The starting design is a 75-residue helical minibinder that lies against strands and loops of its target, a cupin domain-containing protein from a Planctomycetota bacterium.

Target sequence: MSSIDPQYQVLVRAPGDSGTSHALGPYRLEPLISRAEQGATTAWRVRIEAGVRTPVSYHARSEELYLVTSGGGRTWLNSVEHPLVPGVFLRLPPGTTHSFEAGPGGLEMLDIHAPGCWPDHDTFFVGGTIP

Starting binder sequence: GPLTPEERAELRRMKAEVRRILERARRKIEEGDEELRWQAAYLERLVDAAVSPEDLIRYLASGSGDLERMVRLAQ

A model of the two together, with the target as the first chain:
Amino acid sequence: MSSIDPQYQVLVRAPGDSGTSHALGPYRLEPLISRAEQGATTAWRVRIEAGVRTPVSYHARSEELYLVTSGGGRTWLNSVEHPLVPGVFLRLPPGTTHSFEAGPGGLEMLDIHAPGCWPDHDTFFVGGTIP
Amino acid sequence: GPLTPEERAELRRMKAEVRRILERARRKIEEGDEELRWQAAYLERLVDAAVSPEDLIRYLASGSGDLERMVRLAQ
């Protein structure tokens, strides 16, 4: 492995290092690992504004991990409702349908995909599903 | 329940309109505009997945910034 290849470099993201948050539908996504830096995974700070409900989506290839870091709300995983509070951990095998609804304080989560997943690939939606 | 013929026609027309907007916007998205490519792909997949006019309206409203940006690019 080359020590100069970005995917093999140690990466530290300190609080406040991020200046970039991308709007993607109801999500606000901050990549913690850039495309140039990507190794085996992708990782995001995900924010959903208070009261916002997401569409139902799934990944066909990637396992997805969430850790709730701030705020709260609800999630539906394969249509089963689960409450979200800081510290709740979710592991979604490939094919798990999921949606979120942020509570009054909004919802913030660490989101990791393995293998890595970028929003223009391996993201699909299920129509007709309403919170 | 199943769509009426009128609702099915409305859905087709709405999808075609959004797809035309996305097609025009994509021609103006440069290779390095990663966020714009993400937003266009996200909207396209939402459009593909919508099963009723109400479903599509709800999807587009929940991410209105993305669609609004594509509309501006398409102009």

Helix 2 of the binder supplies most of the interface. Its W38 nestles among target H22, W44, W118, P119 and D120, while its Y42, R45, L46 and A49 gather around target F125. Helix 3 follows the target loop beyond F125, and helix 4 reaches target G25. All structures here are computed, and every statement about binding rests on a prediction, not a measurement. Substitutions always refer to the binder, and each mutant is built on, and compared with, the best design so far.

The first mutant, W38Y+Q39V+D55Y+R58L, sharply reduces predicted binding. It has no reliable placement on the target, so only the old contacts can guide us. Tyrosine offers less surface than tryptophan, and valine cannot replace the side-chain hydrogen bond from binder Q39 to the backbone of target A23. The helix 3 substitutions also alter residues that met target G127, G128 and I130, so any of the four could contribute.

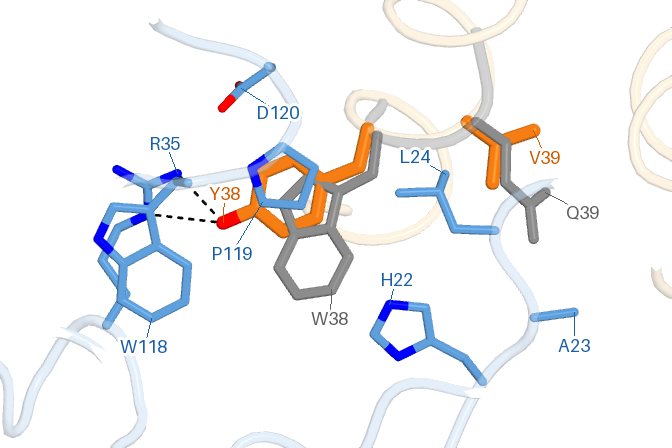
W38Y and Q39V near target H22, A23, W118 and P119, with old side chains in gray, new ones in orange and target residues in blue. The close-ups each come from a single predicted structure, whose polar contacts are dashed; the description keeps to bonds found in a majority of the models.

With E34D+Y42H+D55L+D66E, computed binding goes down steeply. The binder adopts a different pose, in which positions 34, 55 and 66 have no lasting partners. Binder Y42 lay against target L24, G25, P26 and F125, whereas H42 only grazes another patch. Swapping glutamate and aspartate preserves charge but changes reach, which may matter for polar contacts.

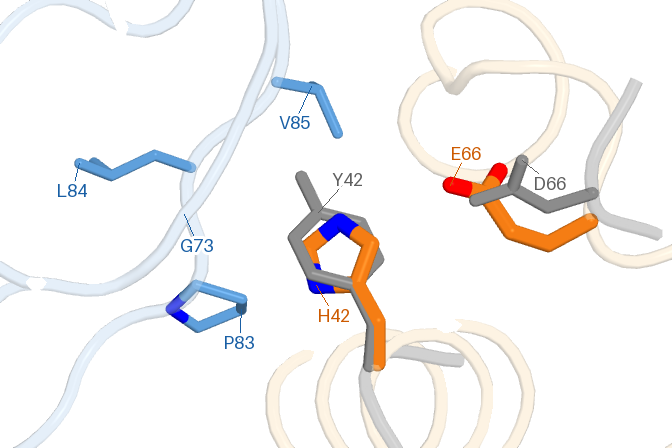
Y42H and D66E with target G73, P83, L84 and V85, the old binder overlaid on the mutant's pose.

E31P+Y59F improves predicted binding and becomes the best design so far. Binder Y59 rested on target P55 and hydrogen-bonded to the backbone of V126; F59 gives up that bond, keeps P55 and adds target G127. This suggests that the ring matters more than its hydroxyl. Binder R45 also shifts, leaving target D120 and H121 for F124. Position 31 has no stable target contact before or after, but proline may stiffen its loop, so the credit cannot be assigned.

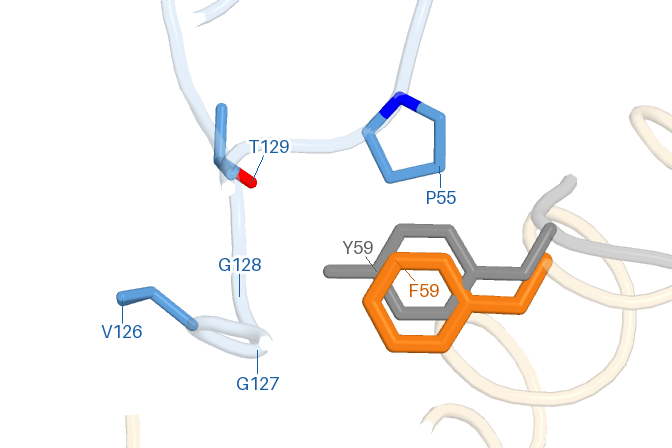
Y59F beside target P55 and V126 to T129.

Predicted affinity decreases greatly for E34Y+Q39S, and the pose becomes uncertain. Binder E34 formed a salt bridge with target R35, which neutral tyrosine cannot do. Serine is probably too short to reach the backbone of target A23 as glutamine did. Either loss could loosen this end of helix 2.

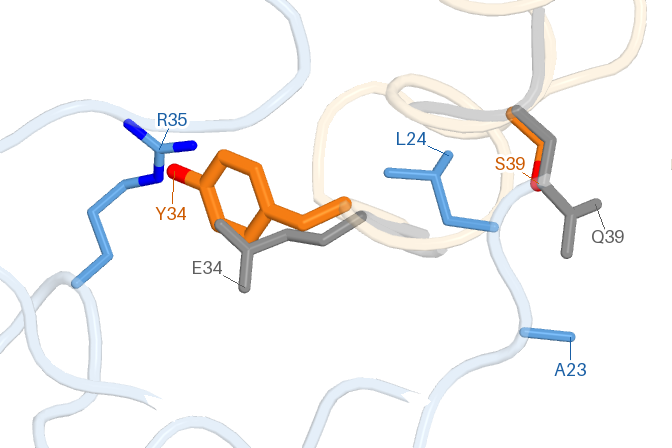
E34Y and Q39S on the earlier pose, near target A23, L24 and R35.

Y42W+R45W+L46K+F59M underperforms by a wide margin in silico, with no dependable pose. All four original residues touched target F125, P55 or both. The new tryptophans may crowd that patch, lysine brings a charge to a place where leucine made nonpolar contacts, and methionine removes a flat ring from beside target P55.

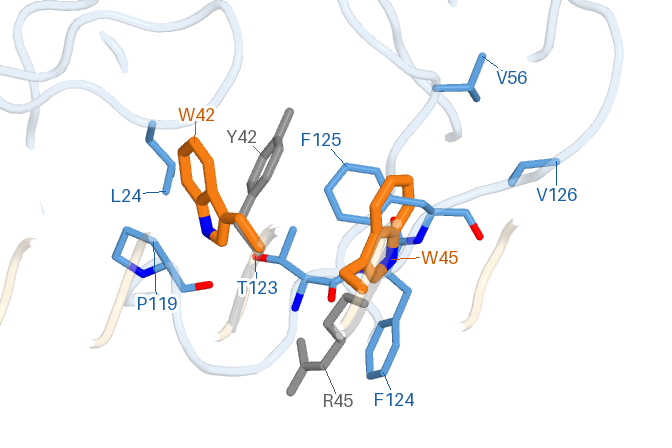
R45W and Y42W on the earlier pose, around target L24, T123, F124 and F125.

For E35S+Y42L, computed binding goes far down, and the binder's position is unresolved. Binder E35 both leaned on target H22 and hydrogen-bonded to it, a reach that serine may lack. Leucine keeps position 42 hydrophobic, but perhaps cannot span target L24, G25, P26 and F125 as the tyrosine ring does.

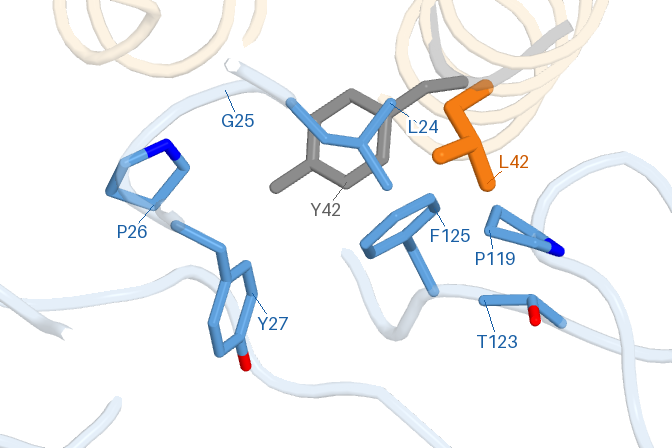
Y42L on the earlier pose, among target L24, G25, P26 and F125.

A49R+D55Q+S62E+D66H strongly reduces predicted binding and leaves no trustworthy pose. Binder A49 sat against target F125, and binder S62 skimmed target G25, P26 and P55, so long charged replacements may not fit. The mutant also removes the aspartates that hydrogen-bonded to the target backbone at G128 and G25.

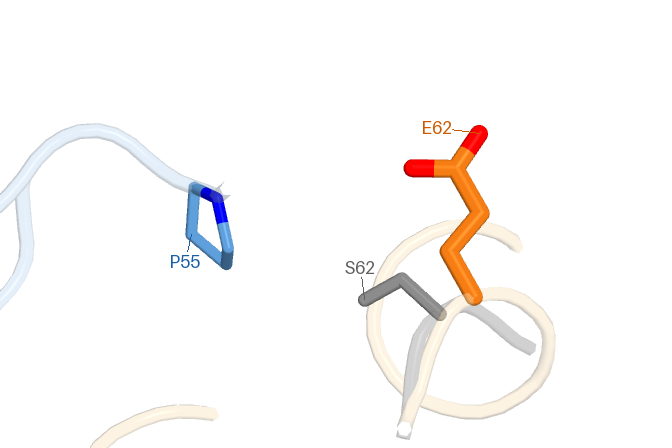
S62E on the earlier pose, next to target P55.

With R27E+D66T, predicted affinity decreases sharply. Binder D66 hydrogen-bonded to the backbone of target G25, which T66 merely brushes, and binder R45 trades its contact with target F124 for a bond to the D120 backbone. The lost G25 bond is a plausible cause. However, although binder position 27 has no regular target partner, reversing its charge could disturb the helical bundle.

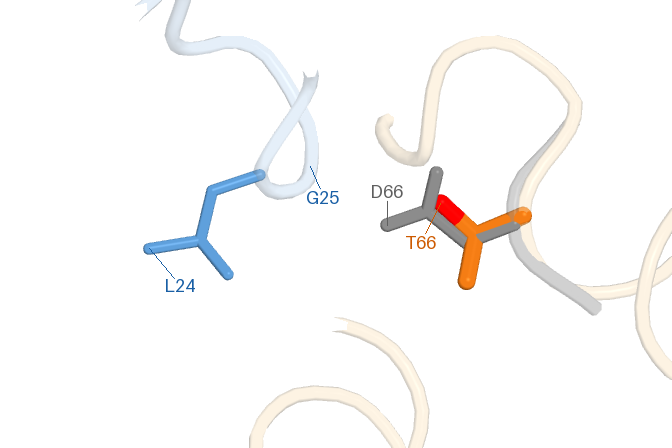
D66T beside target L24 and G25.

L36A+S62T outperforms the best design so far in silico, and both substitutions are carried forward. Their own contacts do not explain why: position 36 stays clear of the target, and T62 skims target G25, P26 and P55 just as serine did. The visible gain is at binder S64, whose backbone now hydrogen-bonds to that of target G25, perhaps reflecting a small adjustment in how the binder sits.

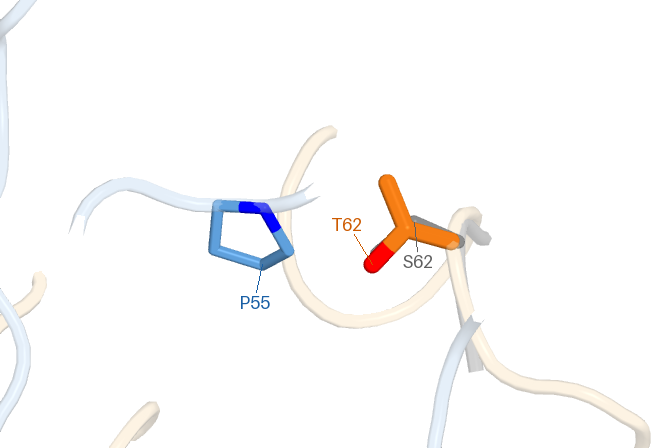
S62T next to target P55.

Computed binding goes down heavily with W38I+Y42H, and no clear pose emerges. These positions held the broadest contacts, with W38 reaching from target H22 to D120 and Y42 linking target L24 to F125. Branched isoleucine and the smaller, more polar histidine probably cannot cover the same surfaces.

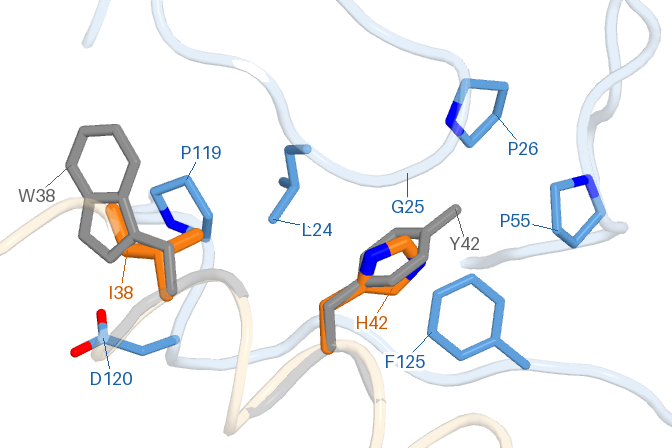
Y42H and W38I on the earlier pose, near target L24, P26, P119 and F125.

W38Y+F59Y greatly reduces predicted binding, and its placement is unreliable. F59Y only restores the starting residue, which was compatible with a defined interface, so suspicion falls mainly on W38Y. The inference is that an aromatic ring alone is not enough beside target W44 and W118, and that the site favors the larger indole of tryptophan.

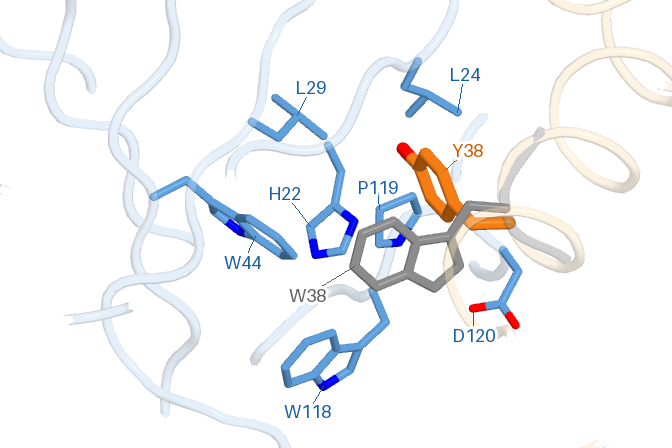
W38Y on the earlier pose, among target H22, W44, W118 and P119.

For E54A+I57E+G63A+S64E, predicted affinity increases, making this the best design so far. Binder T62 now settles against target P55, while E64 loses the hydrogen bonds that S64 made to target G25, so those bonds appear dispensable. Binder A63 only grazes G25, as glycine did, and positions 54 and 57 have no lasting target contacts. The interface explains little here; alanine may help by favoring helix at 54 and restricting the loop at 63.

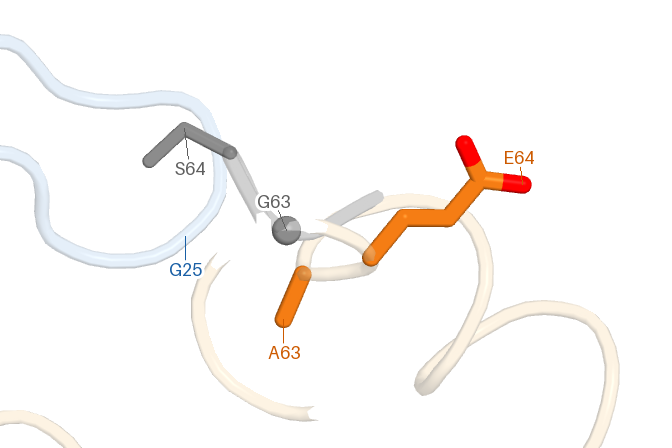
S64E and G63A near target G25, the old binder overlaid on the mutant's pose.

E35L+D55L underperforms severely in silico and finds no settled pose. Binder E35 hydrogen-bonded to target H22, and binder D55 to the backbone of target G128. Leucine can supply packing, but its side chain cannot hydrogen-bond, which suggests that at least one of these sites prefers a polar partner.

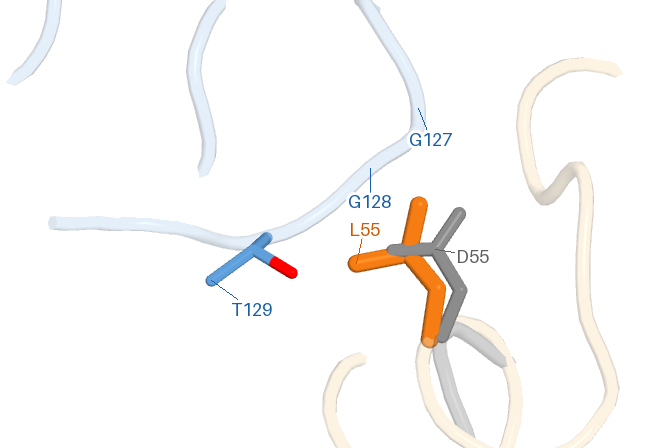
D55L on the earlier pose, beside target G127, G128 and T129.

Predicted binding is much reduced by E34R+F59E+A63S+D66E, with the pose again in doubt. Arginine at 34 would face target R35 with a like charge, turning attraction into repulsion. Glutamate at 59 would set a charge against nonpolar target P55. Both look costly, though the milder changes near target G25 may also contribute.

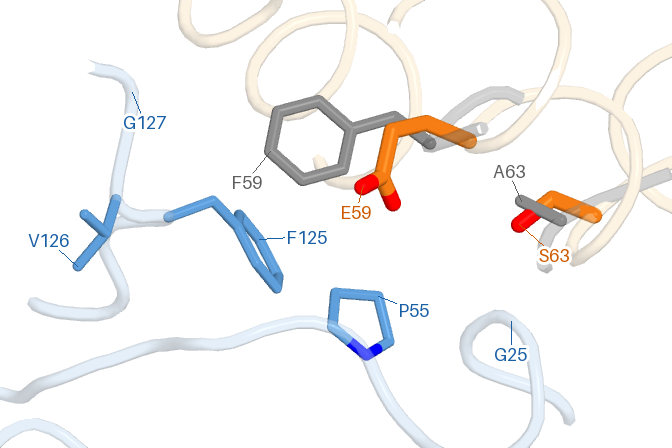
F59E and A63S with target G25, P55, F125 and G127.

W38M+D66H sends computed binding far down and yields no credible placement. Methionine is hydrophobic but lacks tryptophan's broad, rigid face, and histidine may not reproduce the aspartate's bond to target G25. Every mutant altering binder W38 or D66 has fared much worse, although neither position has been changed alone.

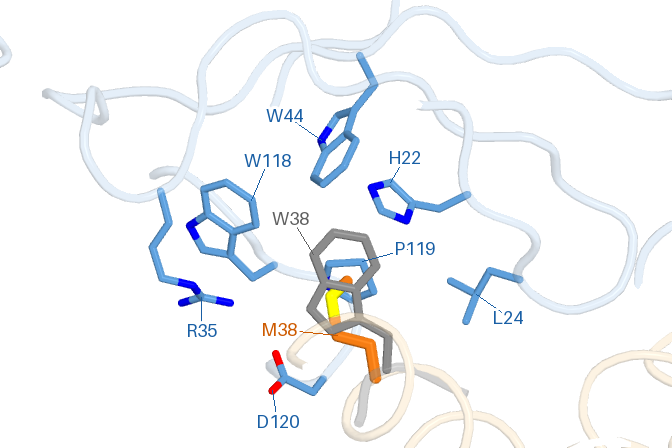
W38M on the earlier pose, among target H22, W44, W118 and D120.

With E35A+A49P, predicted affinity decreases, plainly but not drastically. Binder A35 still touches target H22 but loses the hydrogen bond, and P49 lets go of target F125. Binder L46 and V51 lose target P55 and G127 respectively, while binder Y42 picks up P55, among other shifts. Proline lacks the backbone hydrogen a helix uses, so it may distort the end of helix 2 and move its neighbors.

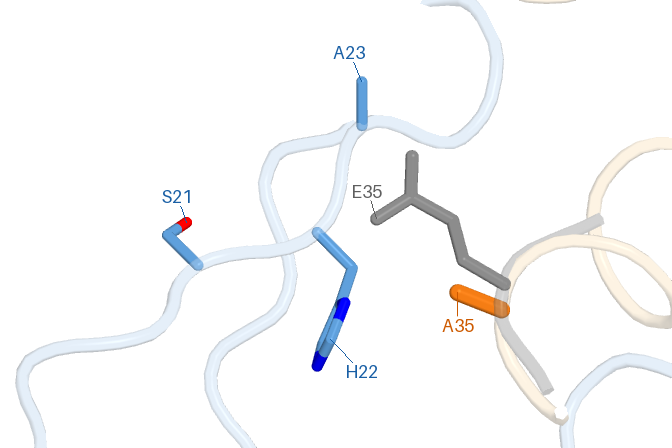
E35A beside target S21, H22 and A23.

E35K+Q39R underperforms greatly in silico, without a reliable pose. The original pair hydrogen-bonded to target H22 and the backbone of A23. Long, positive side chains probably suit that geometry poorly, and they add positive charge to the part of helix 2 that approaches target R35.

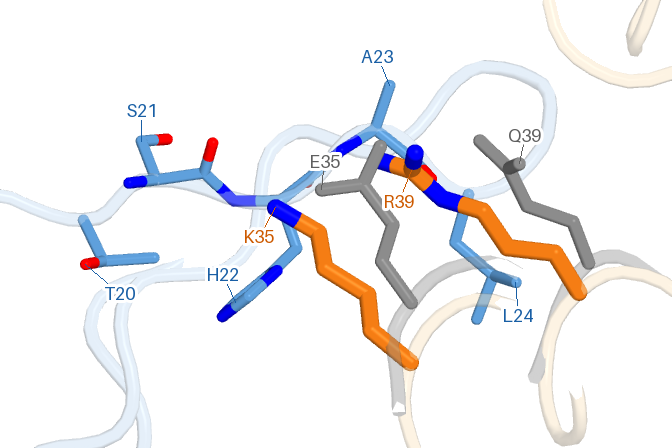
E35K and Q39R on the earlier pose, along target T20 to L24.

The best design overall is therefore the one carrying E31P+L36A+E54A+I57E+Y59F+S62T+G63A+S64E. Its predicted binding is greatly improved over the start, and its interface is modelled with confidence.

Final binder sequence: GPLTPEERAELRRMKAEVRRILERARRKIEPGDEEARWQAAYLERLVDAAVSPADLERFLATAEGDLERMVRLAQ

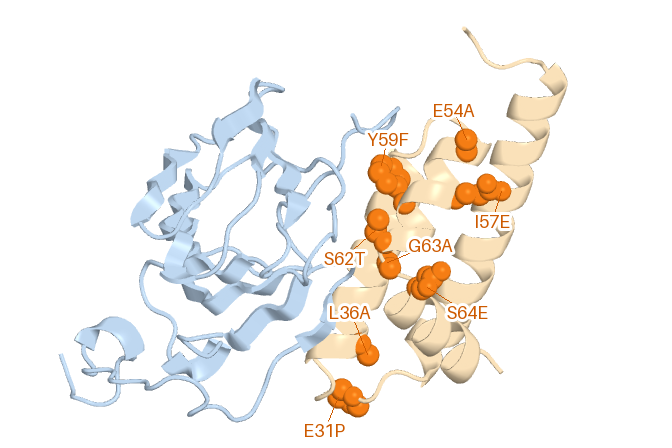
The whole final complex, with the target in pale blue, the binder in pale orange and side chains that differ from the start as orange spheres.

Against this target, the predictions favor an aromatic core on the binder: tryptophan at 38 against target H22, W44, W118, P119 and D120, tyrosine at 42 between target L24 and F125, and phenylalanine at 59 on target P55 and G127. Binder R45, L46 and a small A49 complete the packing around target F125, and binder T62 adds to that on P55. Around this core they favor specific polar partners, with binder E34 paired to target R35, binder E35 to target H22, and binder Q39, D55 and D66 to the target backbone at A23, G128 and G25 respectively.

Because substitutions always come in groups, each preference is an inference. The predictions disfavor shrinking the aromatics at 38 and 42, adding bulk or new charges around target F125 and P55, placing more positive residues near target R35, removing those polar partners, and putting proline in helix 2. They favor keeping the contact face of helix 2 intact, with conservative changes on the contact face of helix 3 and bolder ones at the rim or away from the target.